# Tracing side-chain replacements in a nanobody against Desti_0959

The target was the UPF0145 protein Desti_0959.

Target sequence: MFITTQDNFADHEIVQTLGIVKGNTVRARHIGKDIMAGLRNIVGGEIVEYTKMLAEAREQSLDRMIAEARKLGADGIVAMRMVTSTAGQTAAEILAYGTAVKLRKK

Starting nanobody, numbered sequentially rather than by an antibody scheme: QGQLVESGGGLVQPGGSLRLSCADAGSTSSSYYTAWYRQAPGKERELVARILDTGVTYYADFVKGRFTISRDNAKSTLYLQMNSLKPEDTAMYYCARREWYSELLEDYWGQGTRVTVSA

The predicted pose of the binder on its target:
Amino acid sequence: MFITTQDNFADHEIVQTLGIVKGNTVRARHIGKDIMAGLRNIVGGEIVEYTKMLAEAREQSLDRMIAEARKLGADGIVAMRMVTSTAGQTAAEILAYGTAVKLRKK
Amino acid sequence: QGQLVESGGGLVQPGGSLRLSCADAGSTSSSYYTAWYRQAPGKERELVARILDTGVTYYADFVKGRFTISRDNAKSTLYLQMNSLKPEDTAMYYCARREWYSELLEDYWGQGTRVTVSA
């Protein structure tokens, strides 16, 4: 699966647009408990538990987006973006999305 | 690219333990993550555990602390230690590797090893 944040690939041309694909992950924040854990695990200004949680959340969002593209028979995804948002003060969403395409090598 | 080869499956009684191994001769610095998946008869393939190139691990909710994923980089081998096995764990177990090089993301799969948990 070819994936880029650009509108095109350098070595491939788009021969068909298959549609928008997306994957999201929502993770709860436990601010009171997380502050206490963060005080024990801060390394160079980093909260290690949050870094690990967000790293896996990004991978799960990518997996879900790629699974949608595979169901469409895609060769690639262009204009890929990742965004994060909060649902109130207690949850975060990581969303990956892009346009699924068929490719031909130039 | 390399070939992934699983081993260590077999027949085991409930409550027993198995250690699955995955020889990954093609492992390189471009490996993004490695994982164990399983597929029971009549069900979809599901993630069991993942380990990222950074060492961050993830376990599916059904694992509940019973399984441990690990990697021995010197031997290019991925492991799944399975303890407290249940009949519901009966499945074909696959190891997988994801590589992301430039704009190309590739998934590689082993042929699988069978685990049967029965009284």

All structures and binding outcomes here are computed predictions, with no experiments behind them.

## R98Y/L104H

Both replacements fell in the binder's third loop, CDR3, where R98 formed a salt bridge with the target's D63 and L104 rested against the target's F2. Per the model, R98Y/L104H probably lowered affinity sharply relative to the parent sequence, here the starting nanobody. No reliable bound arrangement emerged. Tyrosine cannot supply a positive charge opposite aspartate, which may have contributed.

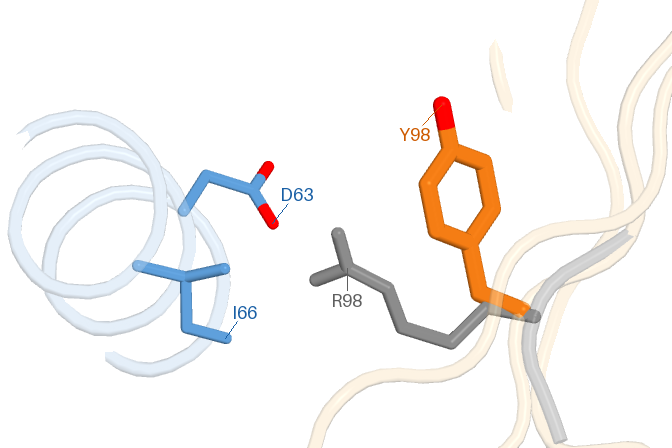
R98Y near target D63 and I66, with the old side chain gray, the new one orange and target residues blue. These views use one predicted model apiece and draw its polar contacts as dashes; a bond that most other predictions lack is treated as absent in the text.

## T28D/Y33L/L105I

In CDR1, T28 had no steady partner and Y33 hydrogen-bonded to target D63. In CDR3, L105 paired its backbone with target M1 and touched I3 and I66. The variant showed reduced predicted binding and was dropped. Its placement was uncertain, so contacts could not explain the decline.

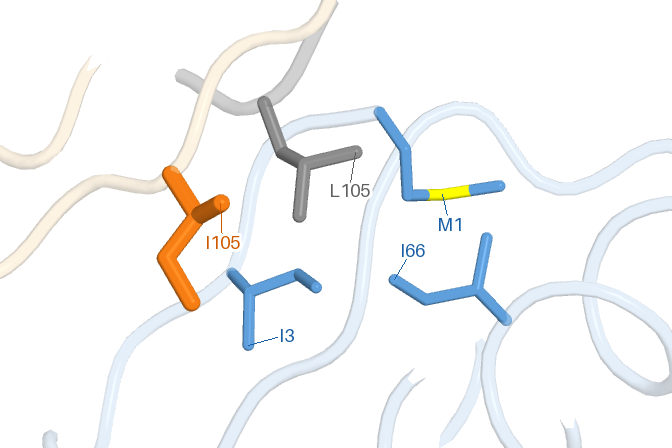
L105I beside target M1, I3 and I66.

## R50L/Y58F/L104N

In CDR2, R50 formed salt bridges with the target's helical residues E56 and D63, and Y58 leaned on that same glutamate. L104 touched target F2. When these replacements entered the parent sequence, predicted binding declined steeply, with no dependable docking. Leucine may have left the acidic helix short of a counter-charge.

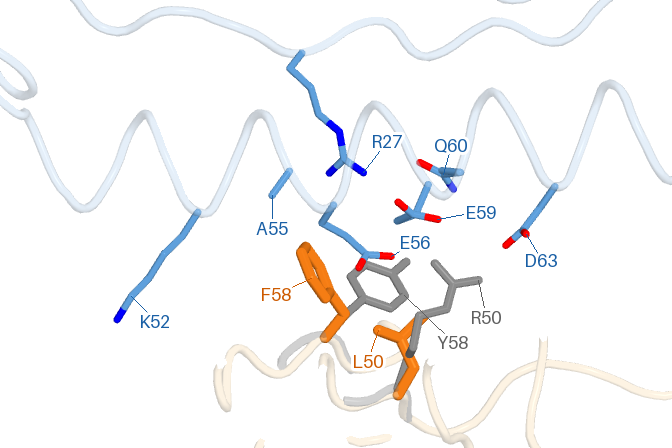
Y58F and R50L near target E56, E59, Q60 and D63.

## R50K/L104I

This design exchanged the salt-bridging R50 and the F2-facing L104 of the binder for close chemical relatives. The pair was predicted to strongly disfavor complex formation, and the bound geometry was unresolved. Lysine retains the charge but lacks arginine's broad hydrogen-bonding group, so charge alone may not have sufficed, although isoleucine could also have been responsible.

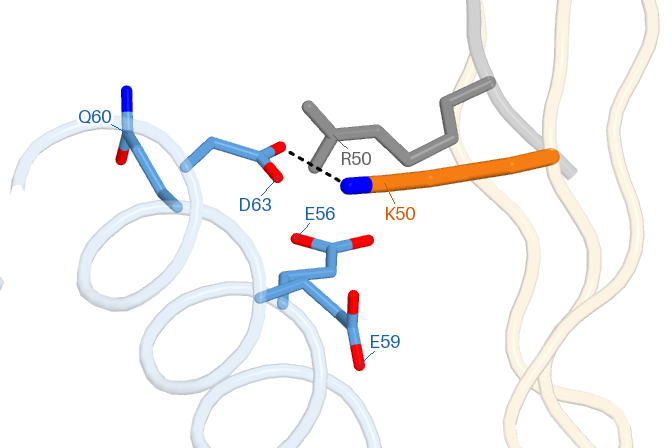
R50K facing target E56, E59, Q60 and D63.

## Y33T/R50N/E103M

Binder Y33 and R50 both reached target D63, while CDR3's E103 hydrogen-bonded to target I3 and T4 and lay against T4 and F9. Per the model, this design probably lowered affinity greatly. It had no trustworthy placement, perhaps because helix and strand contacts were disturbed together.

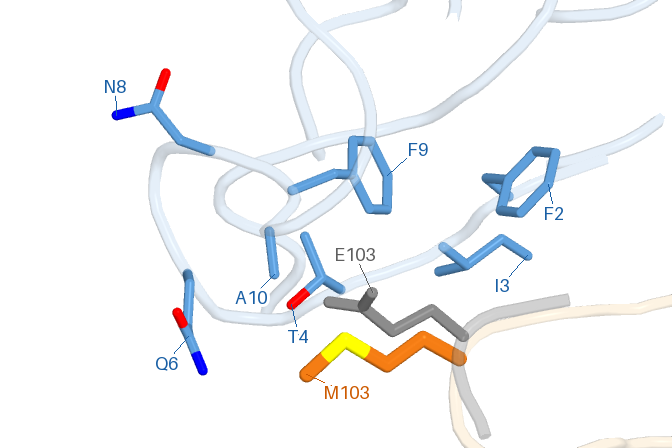
E103M near target I3, T4 and F9.

## E103D/L104R/E106S

Within CDR3, E103 lay along target I3, T4 and F9, L104 touched target F2, and E106 had no consistent contact. The variant showed greatly improved predicted binding and became the parent sequence.

The binder shifted. D103 made a backbone hydrogen bond to target T4, S106 touched target F2, and R104 lay across target F2 and F9 while forming a salt bridge with D11. Arginine plausibly suited this spot because it can cover aromatic rings and still reach an acid, though no replacement was tested alone. Elsewhere, framework Y37 gained a hydrogen bond to target D63, Y33 and R50 replaced L52 against target E59, and L105 left target M1 and I66.

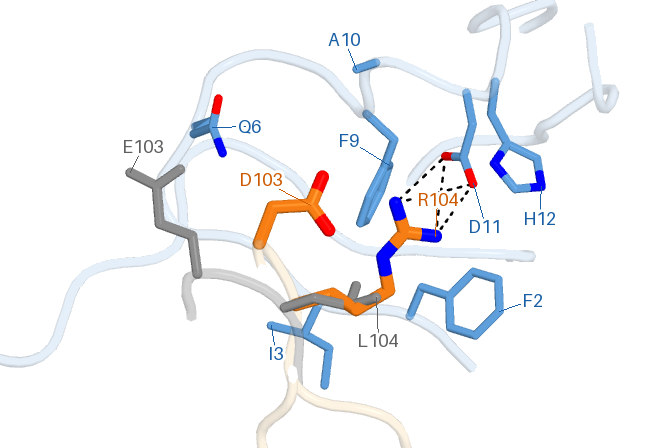
E103D and L104R among target F2, I3, F9 and D11.

## D103N/L105F/S106M

Binder D103 and L105 made backbone hydrogen bonds with target T4 and I3, respectively, and S106 touched target F2. With these replacements in the parent sequence, predicted binding fell sharply. No convincing complex emerged; the larger side chains may have crowded the loop against the target strand.

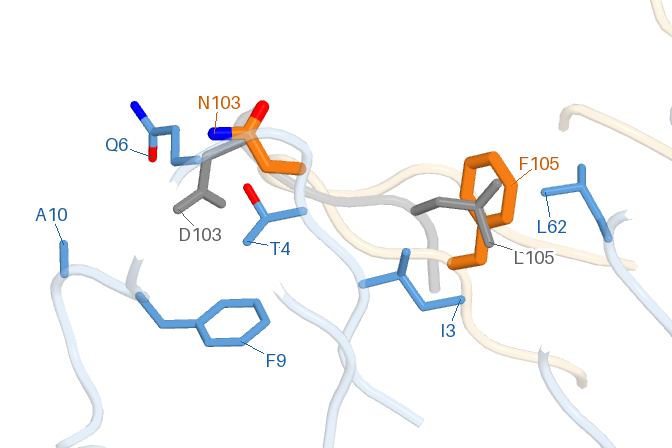
L105F and D103N near target I3, T4, F9 and L62.

## R98H/D103Y/S106V

Binder R98 now bridged target E59 and D63 and touched L62, while D103 and S106 met target T4 and F2. In the prediction, this combination likely disfavored complex formation heavily. Its geometry was uncertain, but histidine, shorter and mostly neutral, would struggle to reproduce those salt bridges.

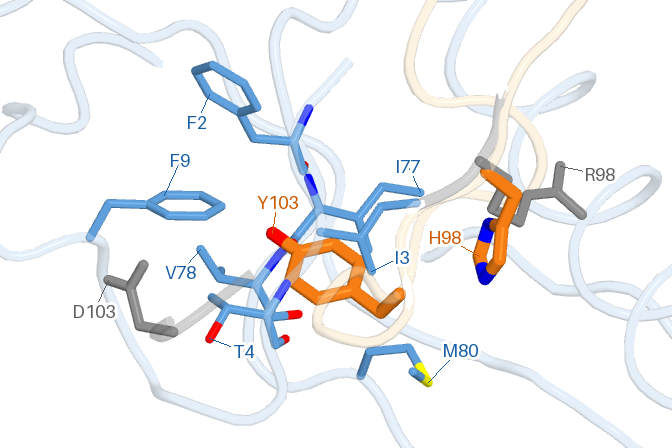
D103Y and R98H with target F2, I3, T4 and F9.

## R50K/R98W/R104W

Binder R50 and R98 engaged the target's acidic helix, and R104 paired with target D11. Per the model, replacing them probably cut affinity severely. No credible arrangement was found. The tryptophans removed charge and added bulk, either of which could have hurt.

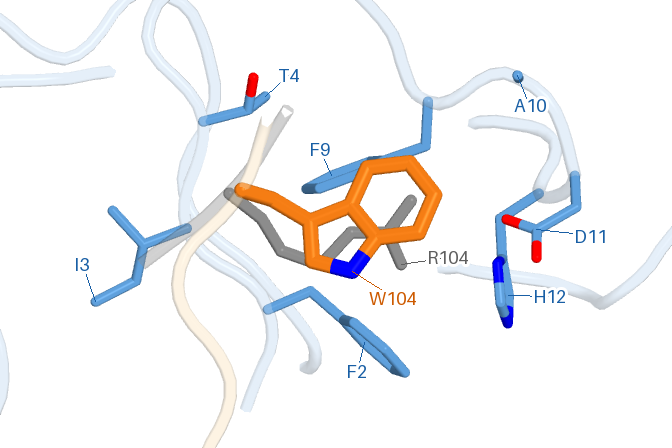
R104W beside target F2, F9 and D11.

## L52M/Y58L/R104M

In CDR2, L52 grazed target A55, and Y58 touched target E56 and hydrogen-bonded to Q60. R104 spanned target F2, F9 and D11. The variant showed much weaker predicted binding and could not be placed reliably. Nonpolar side chains could preserve neither that hydrogen bond nor the D11 salt bridge, a possible explanation.

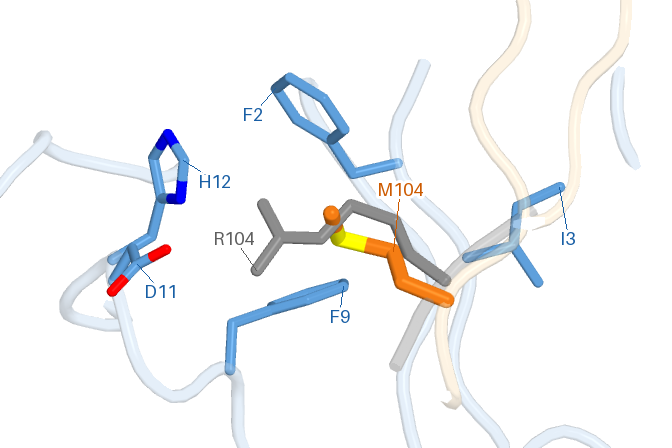
R104M near target F2, F9 and D11.

## Y33L/L105I

Binder Y33 rested on target E59, and L105 met target I3 through both packing and backbone pairing. When the pair entered the parent sequence, predicted binding improved, and both replacements were carried forward.

L33 and I105 kept the same contacts, leaving the gain unexplained. These replacements had fared worse alongside T28D, when Y33 still hydrogen-bonded to target D63. Either omitting T28D or the altered parent sequence, with its shifted position, could account for the reversal.

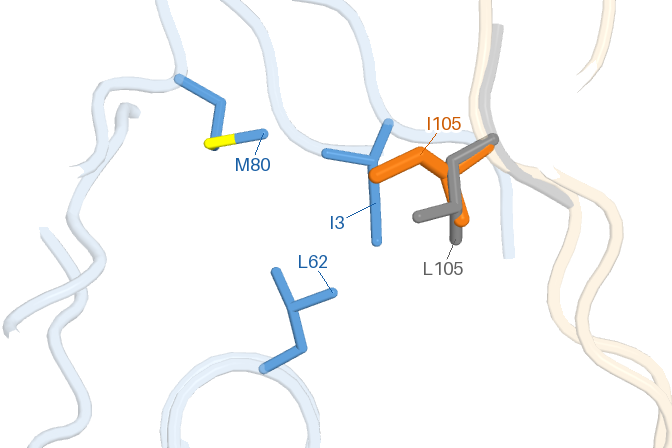
L105I near target I3, L62 and M80.

## V56T/W100Y/S106I

CDR2's V56 touched target K52, while CDR3's W100 and S106 touched target L62 and F2, respectively. The replacements likely favored complex formation in the model, and this design became the parent sequence.

T56 and I106 kept their predecessors' partners, whereas Y100 lay against target E59 and hydrogen-bonded to it. That bond, or a more hydrophobic neighbor for target F2, may have helped. Binder Y58 also added packing with target Q60. There were apparent costs: I105 lost its packing with target I3, and binder D107 left target M1 and I66 and approached the like-charged D63.

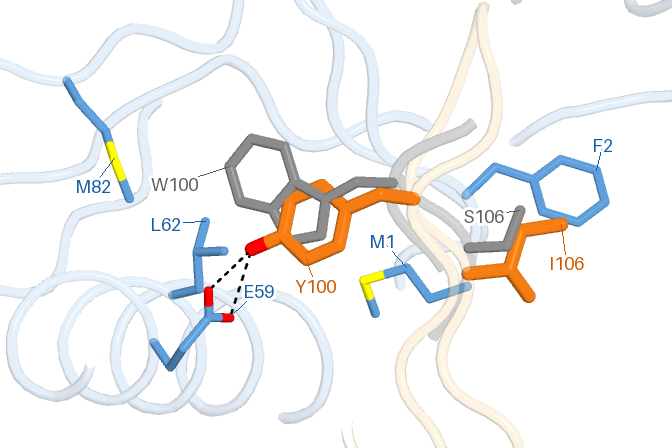
W100Y and S106I with target F2, E59 and L62.

## L33F/R50L/Y58D

All these positions faced the target helix: L33 touched its E59, R50 bridged its E56 and D63, and Y58 met its E56 and Q60. Per the model, affinity probably dropped steeply, and docking was inconclusive. Removing a positive charge while adding a negative one plausibly made this acidic surface repulsive.

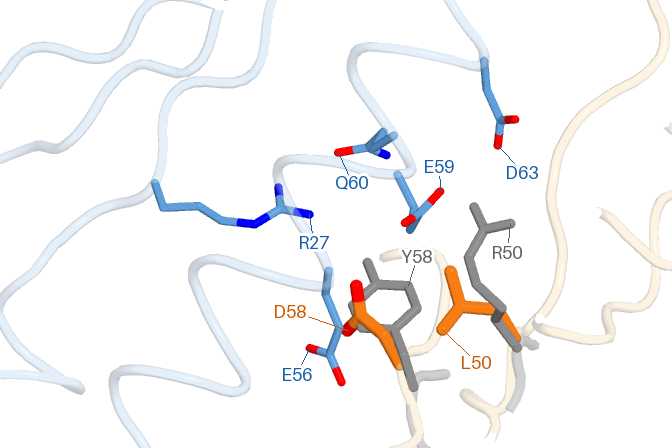
R50L and Y58D opposite target E56, E59, Q60 and D63.

## L33Y/R104L/I106E

Binder L33 touched target E59, R104 spanned target F2, F9 and D11, and I106 rested on target F2. The variant showed greatly reduced predicted binding. Each new side chain retained the packing partners, but L104 lost the salt bridge to D11. That loss, or a charged glutamate against the target's phenylalanine, may have outweighed the contacts regained with target M1 and I3.

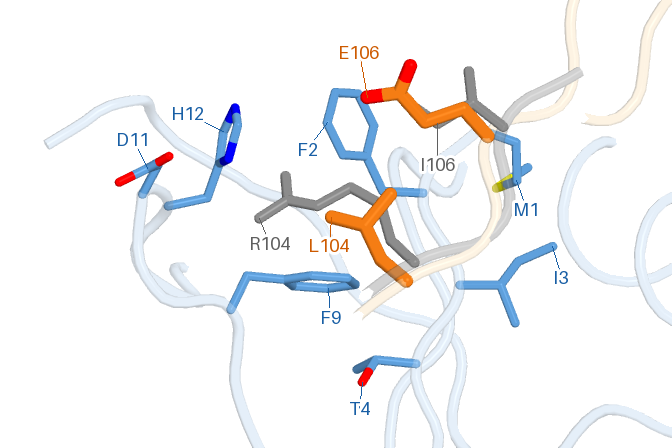
R104L and I106E beside target F2, F9 and D11.

## D103S/R104Y

Binder D103 made a backbone hydrogen bond to target T4, next to R104 on target F2, F9 and D11. Once these replacements entered the parent sequence, predicted binding declined sharply. S103 kept the bond. Y104 touched target T4 and F9 and hydrogen-bonded to the A10 backbone, but lost F2 and D11, suggesting that a neutral aromatic was a poor substitute for arginine.

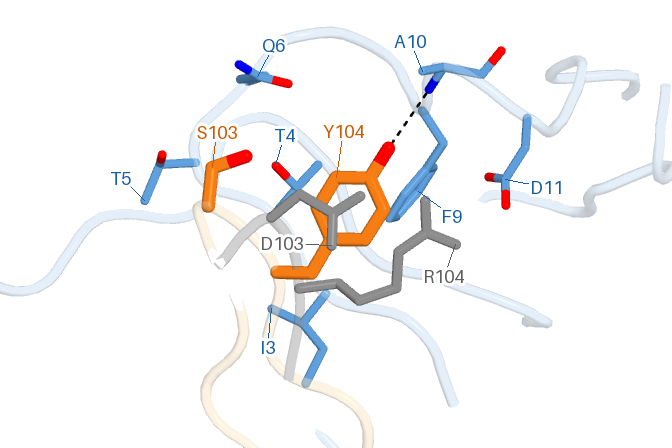
R104Y and D103S near target T4, F9, A10 and D11.

## R98K/D103N

Besides bridging target E59 and D63, binder R98 hydrogen-bonded to the E59 backbone; D103 bonded to target T4. The pair was predicted to disfavor complex formation strongly, leaving no well-defined placement. Lysine may have been unable to sustain arginine's network, though D103N was not tested separately.

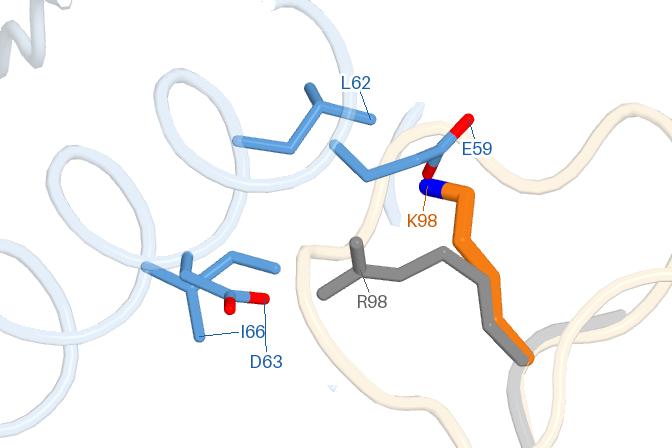
R98K near target E59, L62 and D63.

## Y100F/R104L/I106E

Binder Y100 hydrogen-bonded to target E59, R104 spanned target F2, F9 and D11, and I106 touched target F2. Per the model, this design probably lowered affinity greatly. Lacking the hydroxyl, F100 only brushed E59; L104 kept just F9, and E106 stayed on F2. Framework Y37 also lost target D63. Weakened polar contacts on both target patches offered a likely explanation.

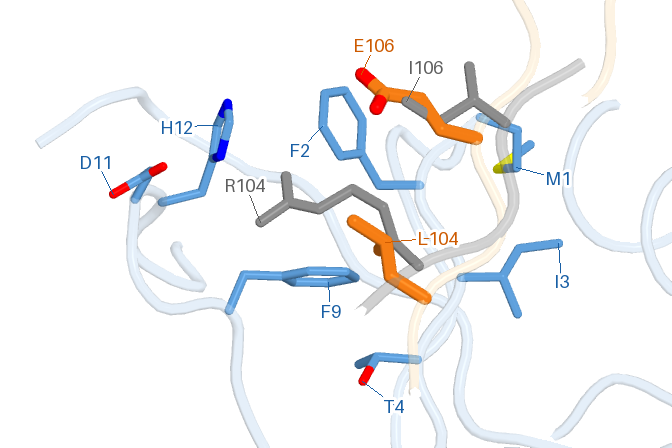
R104L and I106E with target F2, F9 and D11.

## The resulting nanobody

The best design carried Y33L/V56T/W100Y/E103D/L104R/L105I/E106I. It was predicted to bind far better than the starting nanobody, with a confidently modelled interface.

Final sequence: QGQLVESGGGLVQPGGSLRLSCADAGSTSSSYLTAWYRQAPGKERELVARILDTGTTYYADFVKGRFTISRDNAKSTLYLQMNSLKPEDTAMYYCARREYYSDRIIDYWGQGTRVTVSA

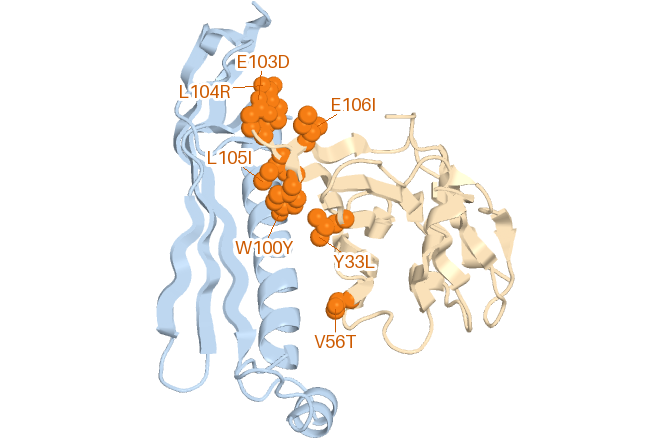
The whole complex, with the target pale blue, the binder pale orange and side chains differing from the start as orange spheres.

## What this target wants from a binder

Against the target's acidic helix (E56, E59 and D63), the predictions favor arginines at binder positions 50 and 98, supported by hydrogen-bonding tyrosines at 37, 58 and 100 and a leucine packing at 33.

Along the target's first strand and adjoining loop, they favor arginine at binder position 104, covering target F2 and F9 while reaching D11. Around it, the preferred binder had aspartate at 103 and isoleucine at 105 making backbone hydrogen bonds, and isoleucine at 106 against target F2.

The predictions argue against replacing these arginines, even with lysine at 50 or 98, and against acids at 58 or 106 or bulky aromatics at 103 to 105. Because every design combined replacements, these preferences for individual positions remain inferences.